The target is the bacterial small ribosomal subunit protein bS16.

Target sequence: MVIVRLARGGSKKRPFFNIHVCDSRTRRDGRFIERLGYYNPVAAGQATRLVVDLERLAFWQSNGAQLSDTVARLVKEFKAQPAAEAPAAE

Starting binder: SEEEVDRIAEILISEVKRLAENKDDNTFKVVGLLFRLAEDDLERAKVIRRLIRRLRKLIRKTKDPILKKIAKDTLENFEEIGENYEPALEEANQ

Folding the sequences together gives this model.
Amino acid sequence: MVIVRLARGGSKKRPFFNIHVCDSRTRRDGRFIERLGYYNPVAAGQATRLVVDLERLAFWQSNGAQLSDTVARLVKEFKAQPAAEAPAAE
Amino acid sequence: SEEEVDRIAEILISEVKRLAENKDDNTFKVVGLLFRLAEDDLERAKVIRRLIRRLRKLIRKTKDPILKKIAKDTLENFEEIGENYEPALEEANQ
């Protein structure tokens, strides 16, 4: 079963989370099918906090991928904040 | 230290209550606050574990539906984020 979930990335001092499409039976050991974006909980100033590739997300959802509850909330936040959450699309 | 872990967890619970008072459903503000207050992975892992325990208690006790929803969403966020810190917790417990 394909799931979209958070996987830890970044360094120990600057942790952030990748948003990964992966097989739900696969451990969180870094194996993934596609990276859809990231969430940086400690982003400050001009740093981008949340990025989601909505076109690729829609593709995977149309193919039966399920989002974890946390990823679903992040996607909702990303869609609700068109200017604040996506300046990096420039 | 255990005292600092407890202090940070109390601050995070207070933030959950403030979000509920303001009807602010952006529970990722609590996530950001944790990562700013806890300085390394072990402290973060311990705080997450303590916070999950306190959130479960809060969800069970409260009759305020807004607070219950915000606490539940926060709990779900930290359950998933906490899985990313299981190795640090295992090292500390071994």

Every structure and outcome here is a computed prediction, with no laboratory measurement behind it.

## Design 1: Arg44 and Glu80

Q: Binder Arg44 touches target Pro15 and the Lys12 backbone, while binder Glu80 hydrogen-bonds to target Leu6, Ser68 and Thr70. Is R44K with E80Q a predicted gain, loss or wash?

A: A large loss, with no reliable binding geometry. Both mutations look mild, but lysine offers fewer hydrogen-bond donors and glutamine drops a charge; either could matter.

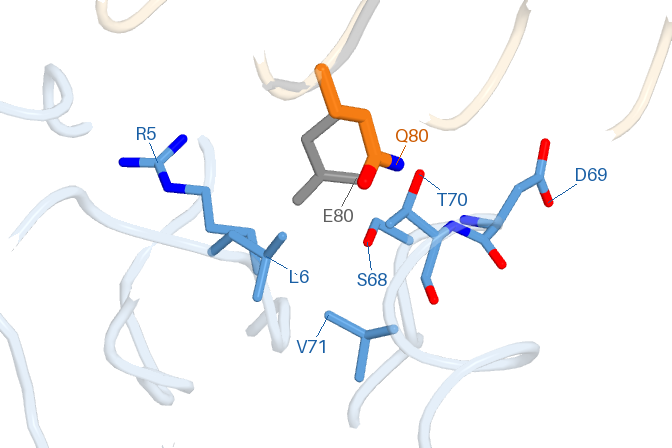
E80Q overlaid on the earlier pose near target Leu6, Ser68 and Thr70, with the old side chain gray, the new orange and target residues blue. Throughout, dashed lines are the polar contacts of just the one model drawn; only those that persist from model to model count as bonds in the text.

## Design 2: Phe28 and Asn84

Q: Binder Phe28 rests against target Tyr39, Thr70, Arg73 and Leu74, and binder Asn84 meets target Arg8, Phe17 and Arg28. Would F28H with N84R be expected to bind less well?

A: Yes, much weaker binding is predicted, and the placement is uncertain. Histidine may be too polar for this patch, and arginine may repel the target's arginines.

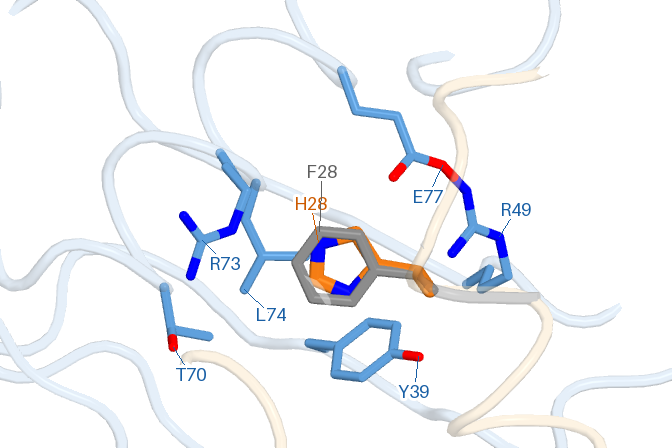
F28H overlaid on the earlier pose near target Tyr39, Arg73 and Leu74.

## Design 3: Phe35 and Arg44

Q: Binder Phe35 covers target Pro15, Phe17, Pro41 and Val42, and binder Arg44 also touches that Pro15. Is F35P with R44Y predicted to bind worse?

A: Yes, worse, without a dependable pose. Proline removes the aromatic ring and may distort helix 2, though tyrosine could share the blame.

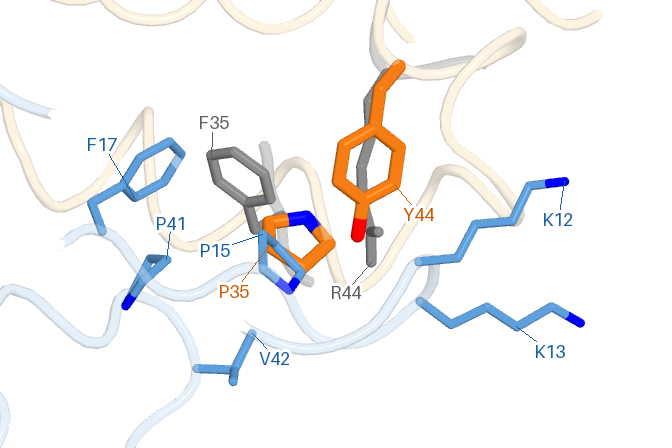
F35P and R44Y near target Lys12, Pro15 and Phe17.

## Design 4: Asp41 and Pro87

Q: Binder Asp41 forms a salt bridge with target Arg8, and binder Pro87 grazes target Arg28. How do D41E and P87R alter predicted recognition?

A: It is about unchanged, so neither is kept. Glu41 retains the bridge and leans on target Arg8 and Lys12. Binder Arg87 pairs with target Asp29 but nears target Arg27, so attraction and repulsion may cancel.

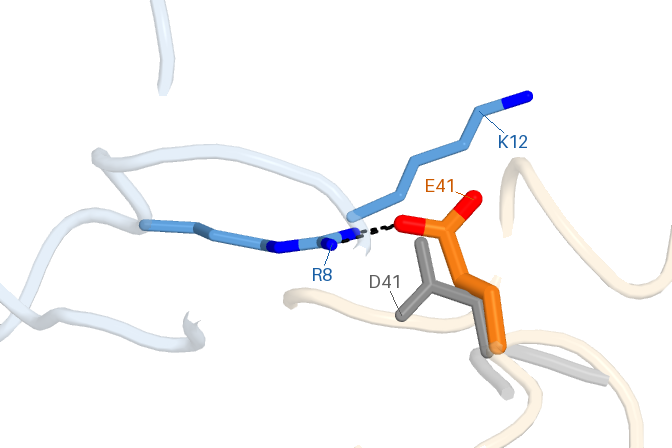
D41E beside target Arg8 and Lys12.

## Design 5: Asp41 and Glu76

Q: Binder Asp41 pairs with target Arg8; binder Glu76 pairs with target Arg73 and hydrogen-bonds to target Thr70, near Asp69. Would D41E with E76W make the binder better?

A: Probably not; the prediction is worse and the pose unresolved. Since D41E was tolerated in design 4, suspicion falls on tryptophan, which replaces a salt bridge with bulk.

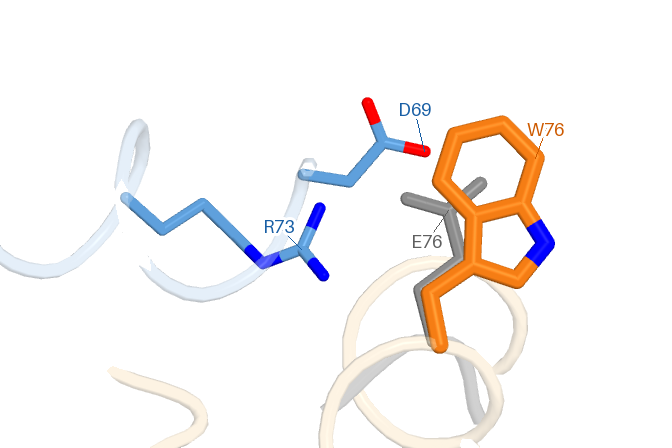
E76W near target Asp69 and Arg73.

## Design 6: Ile66 and Glu86

Q: Neither binder Ile66 nor Glu86 steadily touches the target. Is I66L with E86D a predicted gain, loss or wash?

A: A gain, and this becomes the working design. The new residues make no steady contact either, but binder Asp41 and Asn84 engage target Arg8 further, and binder Tyr85 meets target Phe17. Helix 4 may settle differently.

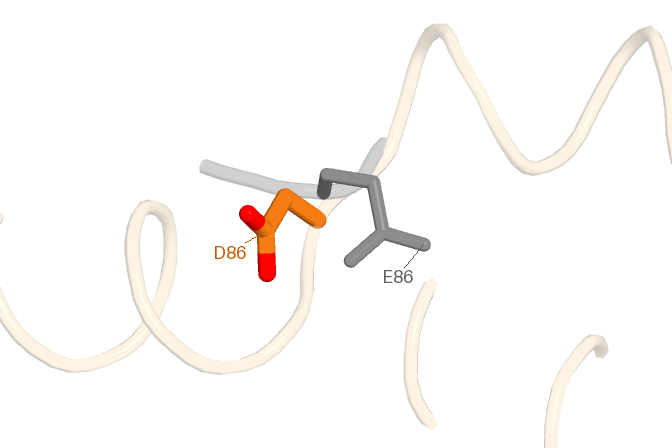
E86D, with no target residue close enough to draw.

## Design 7: Lys46, Asn84 and Asp86

Q: Binder Asn84 contacts target Arg8 and Phe17, while binder Lys46 and Asp86 lack steady partners. Would a variant with K46R, N84S and the reversal D86E be expected to bind less well than the working design?

A: No, better binding is predicted, and all three carry forward. Ser84 touches target Arg8 and hydrogen-bonds to target Asp29, while binder Glu80 gains a salt bridge with target Arg28. These may outweigh lost packing, including binder Tyr85 against target Phe17, though no mutation is isolated.

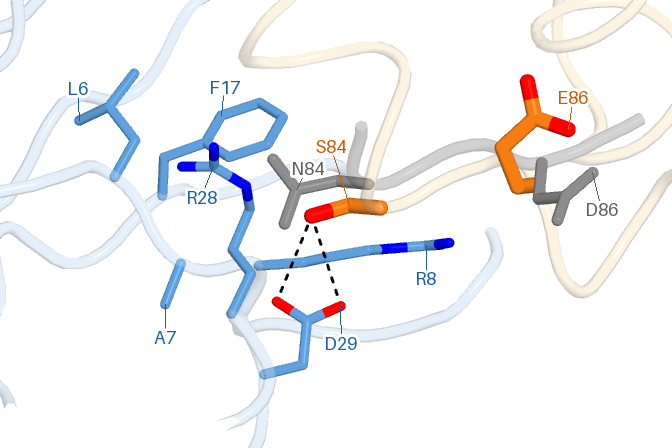
N84S and D86E near target Arg8, Arg28 and Asp29.

## Design 8: Phe28 and Arg44

Q: Binder Phe28 sits against target Tyr39 and Leu74, and binder Arg44 reaches target Lys12 and Pro15. Is F28W with R44K predicted to bind worse than the working design?

A: Yes, far worse, with no trustworthy pose. Tryptophan may be too large, but R44K also featured in design 1's loss.

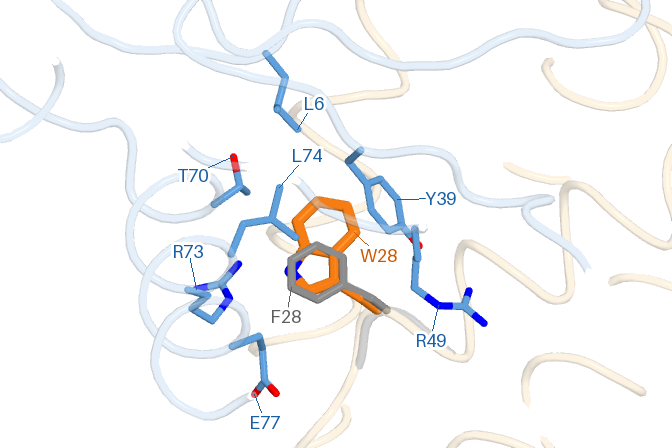
F28W among target Tyr39, Thr70, Arg73 and Leu74.

## Design 9: Phe35, Glu76 and Asn77

Q: Binder Phe35 covers target Pro15, Phe17 and Pro41, while binder Glu76 and Asn77 both bond to target Thr70 and Arg73. How do F35S, E76Q and N77V alter predicted recognition?

A: It worsens sharply. Ser35 reaches only target Pro41, Gln76 hydrogen-bonds to target Asp69 and Arg73 without a salt bridge, and Val77 merely brushes its neighbours. New bonds elsewhere, including to target Lys12, apparently cannot compensate.

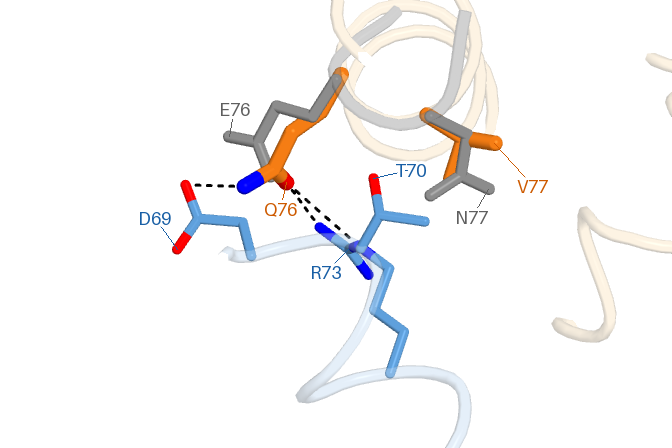
E76Q and N77V near target Asp69, Thr70 and Arg73.

## Design 10: Phe28 and Tyr85

Q: Binder Phe28 lies against target Tyr39 and Leu74, and binder Tyr85 against target Arg8. Would F28E with Y85Q make the binder better?

A: Probably not; it looks far worse, and its placement is doubtful. Two rings disappear, and burying a charge beside target Leu74 is likely costly.

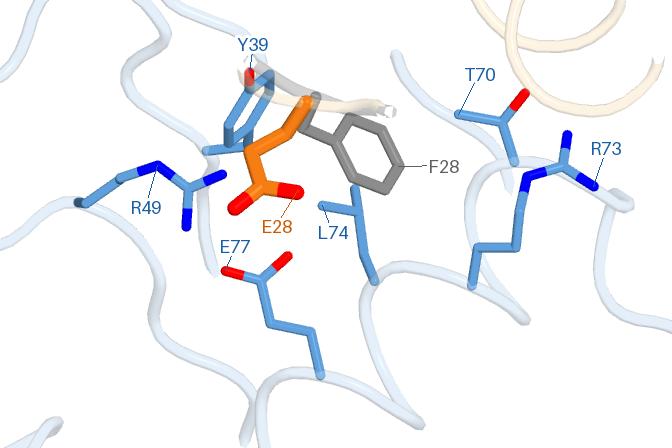
F28E overlaid on the earlier pose near target Tyr39 and Leu74.

## Design 11: Phe28, Phe35 and Glu80

Q: Binder Phe28 and Phe35 cover the patches around target Tyr39 and Phe17; binder Glu80 bonds to target Leu6, Arg28, Ser68 and Thr70. Are F28E, F35M and E80F together a predicted gain, loss or wash?

A: A large loss, leaving no credible pose. The chemistry seems mismatched, with a charge at a greasy site and a ring amid hydrogen bonds.

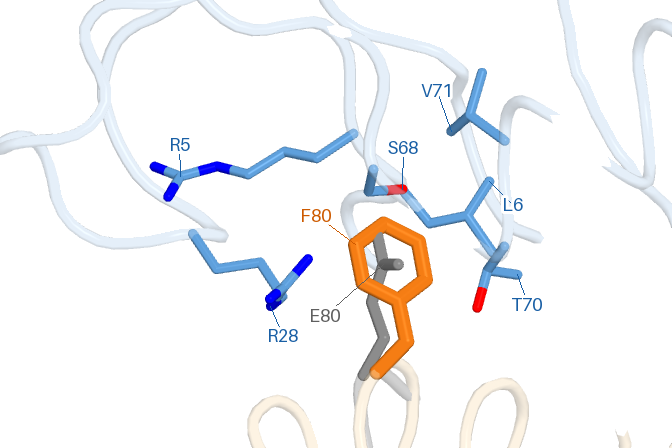
E80F overlaid on the earlier pose near target Leu6, Arg28 and Ser68.

## Design 12: Asn77, Glu83 and Ser84

Q: Binder Asn77 bonds to target Thr70 and Arg73, binder Glu83 to target Arg28, and binder Ser84 to target Asp29. Would the N77A, E83K and S84P variant be expected to bind less well?

A: Yes, far weaker binding is predicted, with the geometry unsettled. Alanine loses side-chain hydrogen bonds, lysine may repel target Arg28, and proline may bend helix 4.

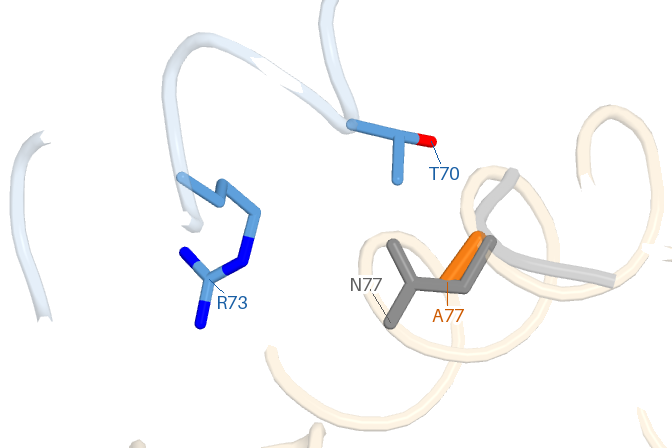
N77A beside target Thr70 and Arg73.

## Design 13: Phe28, Phe35 and Glu76

Q: Binder Phe28 touches target Tyr39, binder Phe35 touches target Phe17, and binder Glu76 pairs with target Arg73. Is the F28D, F35Y and E76F variant predicted to bind worse?

A: Yes, far worse, and it cannot be placed reliably. Losing the ring at 28 and the acid at 76 could explain this, so Tyr35 cannot be judged alone.

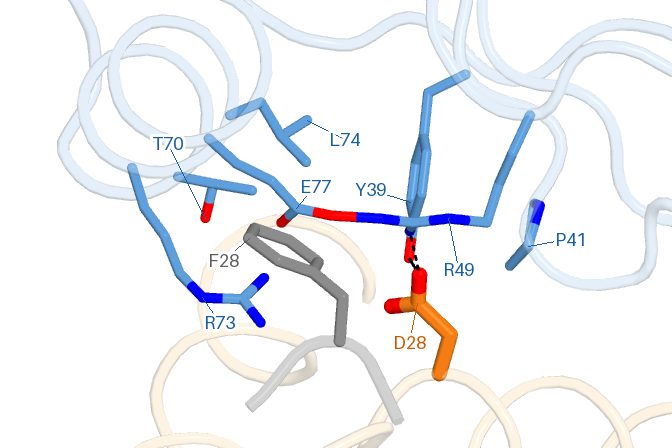
F28D near target Tyr39, Arg73 and Leu74.

## Design 14: Thr27 and Lys57

Q: Binder Thr27 skims target Arg73, and binder Lys57 has no steady target partner. How do T27S and K57R alter predicted recognition?

A: It improves, and both join the working design. The contacts are essentially unchanged and do not explain the gain.

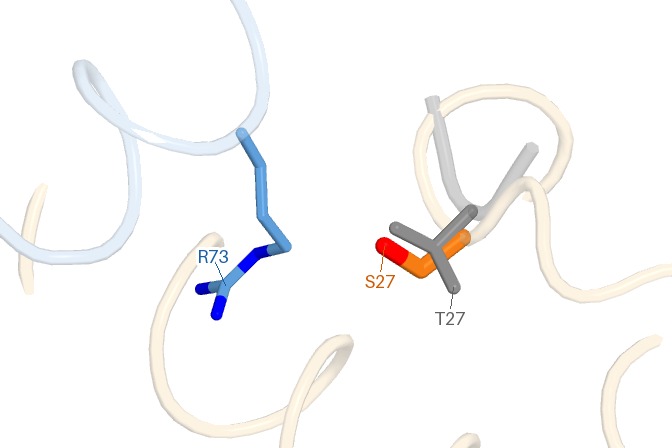
T27S beside target Arg73.

## Design 15: Val16, Val47 and Asp64

Q: Binder Val16 in helix 1, Val47 in helix 3 and Asp64 in a loop make no lasting target contact. Would V16I, V47T and D64E make the binder better?

A: Probably, yes; the prediction improves and all three are kept. None gains a target contact, so any benefit may come through the binder's own fold.

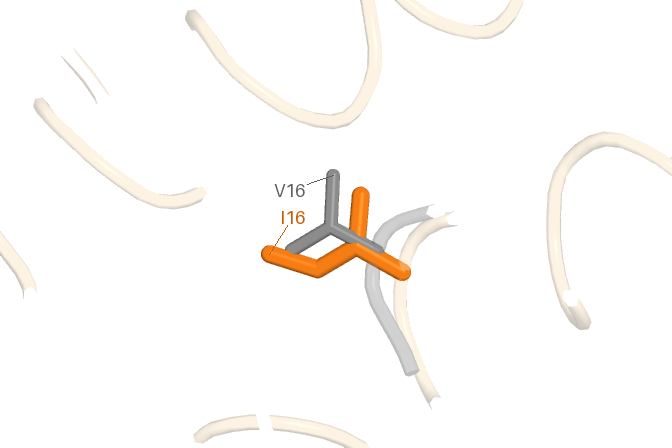
V16I, with no target residue close enough to draw.

## Design 16: Glu76, Asn77 and Ile81

Q: Binder Glu76 and Asn77 bond to target Thr70 and Arg73, and binder Ile81 rests on target Leu6 and Phe17. Are E76L, N77D and I81V together a predicted gain, loss or wash?

A: A large loss. Asp77 takes over the salt bridge to target Arg73, but Leu76 touches only target Asp69 and Val81 loses target Leu6. Binder Phe28 and Val31 also shed contacts, suggesting a looser fit.

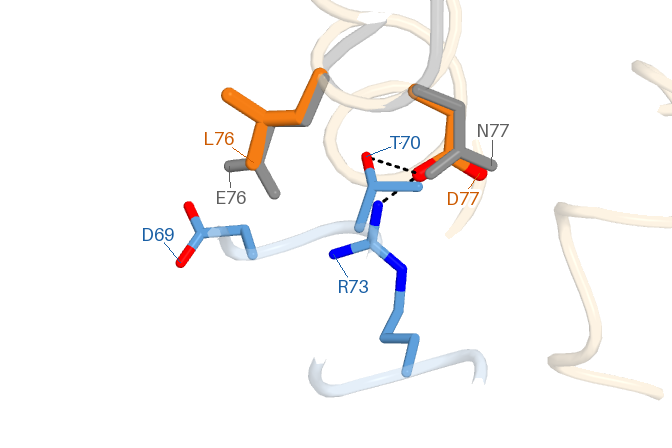
E76L and N77D near target Asp69, Thr70 and Arg73.

## Design 17: Gly32 and Asp41

Q: Binder Gly32 lightly touches target Tyr39, Pro41 and Val42, and binder Asp41 pairs with target Arg8. Would G32I with D41E be expected to bind less well?

A: Yes, much weaker binding is predicted, although Glu41 pairs with both target Arg8 and Lys12. Ile32 meets target Arg49, while binder Ile81 loses target Leu6. Given D41E's earlier tolerance, isoleucine probably crowds a close approach that glycine permits.

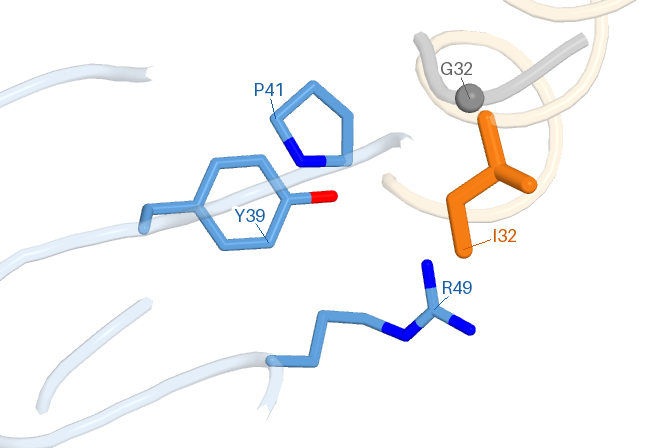
G32I near target Tyr39, Pro41 and Arg49.

## Design 18: Glu80 and Glu83

Q: Binder Glu80 and Glu83 both pair with target Arg28, and Glu80 also bonds to target Leu6, Ser68 and Thr70. Is E80I with E83Q predicted to bind worse?

A: Yes, far worse, with no convincing pose. Removing both charges, along with Glu80's side-chain hydrogen bonds, is the likely cause.

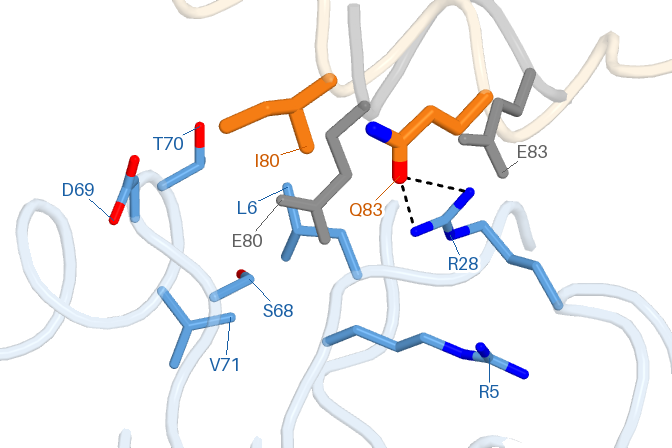
E80I and E83Q near target Arg28, Ser68 and Thr70.

## What the target wants

Design 15 is the best overall, predicted to be far better than the start, with a confidently modelled interface. It carries V16I, T27S, K46R, V47T, K57R, D64E, I66L and N84S.

Final binder: SEEEVDRIAEILISEIKRLAENKDDNSFKVVGLLFRLAEDDLERARTIRRLIRRLRRLIRKTKEPLLKKIAKDTLENFEEIGESYEPALEEANQ

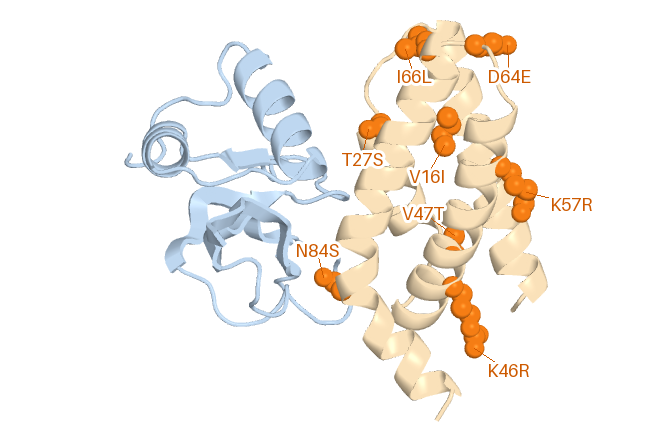
The final complex, with the target pale blue, the binder pale orange and changed side chains as orange spheres.

The predictions favor hydrophobic cover from helix 2: binder Phe28 against target Tyr39 and Leu74, Val31 against that tyrosine, and Phe35 over target Pro15, Phe17 and Pro41, with tiny Gly32 between them. Binder Ile81 and Tyr85 add packing on target Phe17.

They also favor acids facing the target's arginines: binder Asp41 for Arg8, Asp73 and Glu76 for Arg73, and Glu80 and Glu83 for Arg28. Binder Arg44, Asn77 and Ser84 supply hydrogen bonds to a target loop backbone, Thr70 and Asp29, respectively.

They disfavor replacing either phenylalanine, removing the acid at 76 or 80, adding bulk at 32 and putting proline into the contact helices. Since mutations always come in groups, these individual preferences are inferences. The predicted gains come mostly from conservative changes at or beyond the interface's edge, with its core left intact.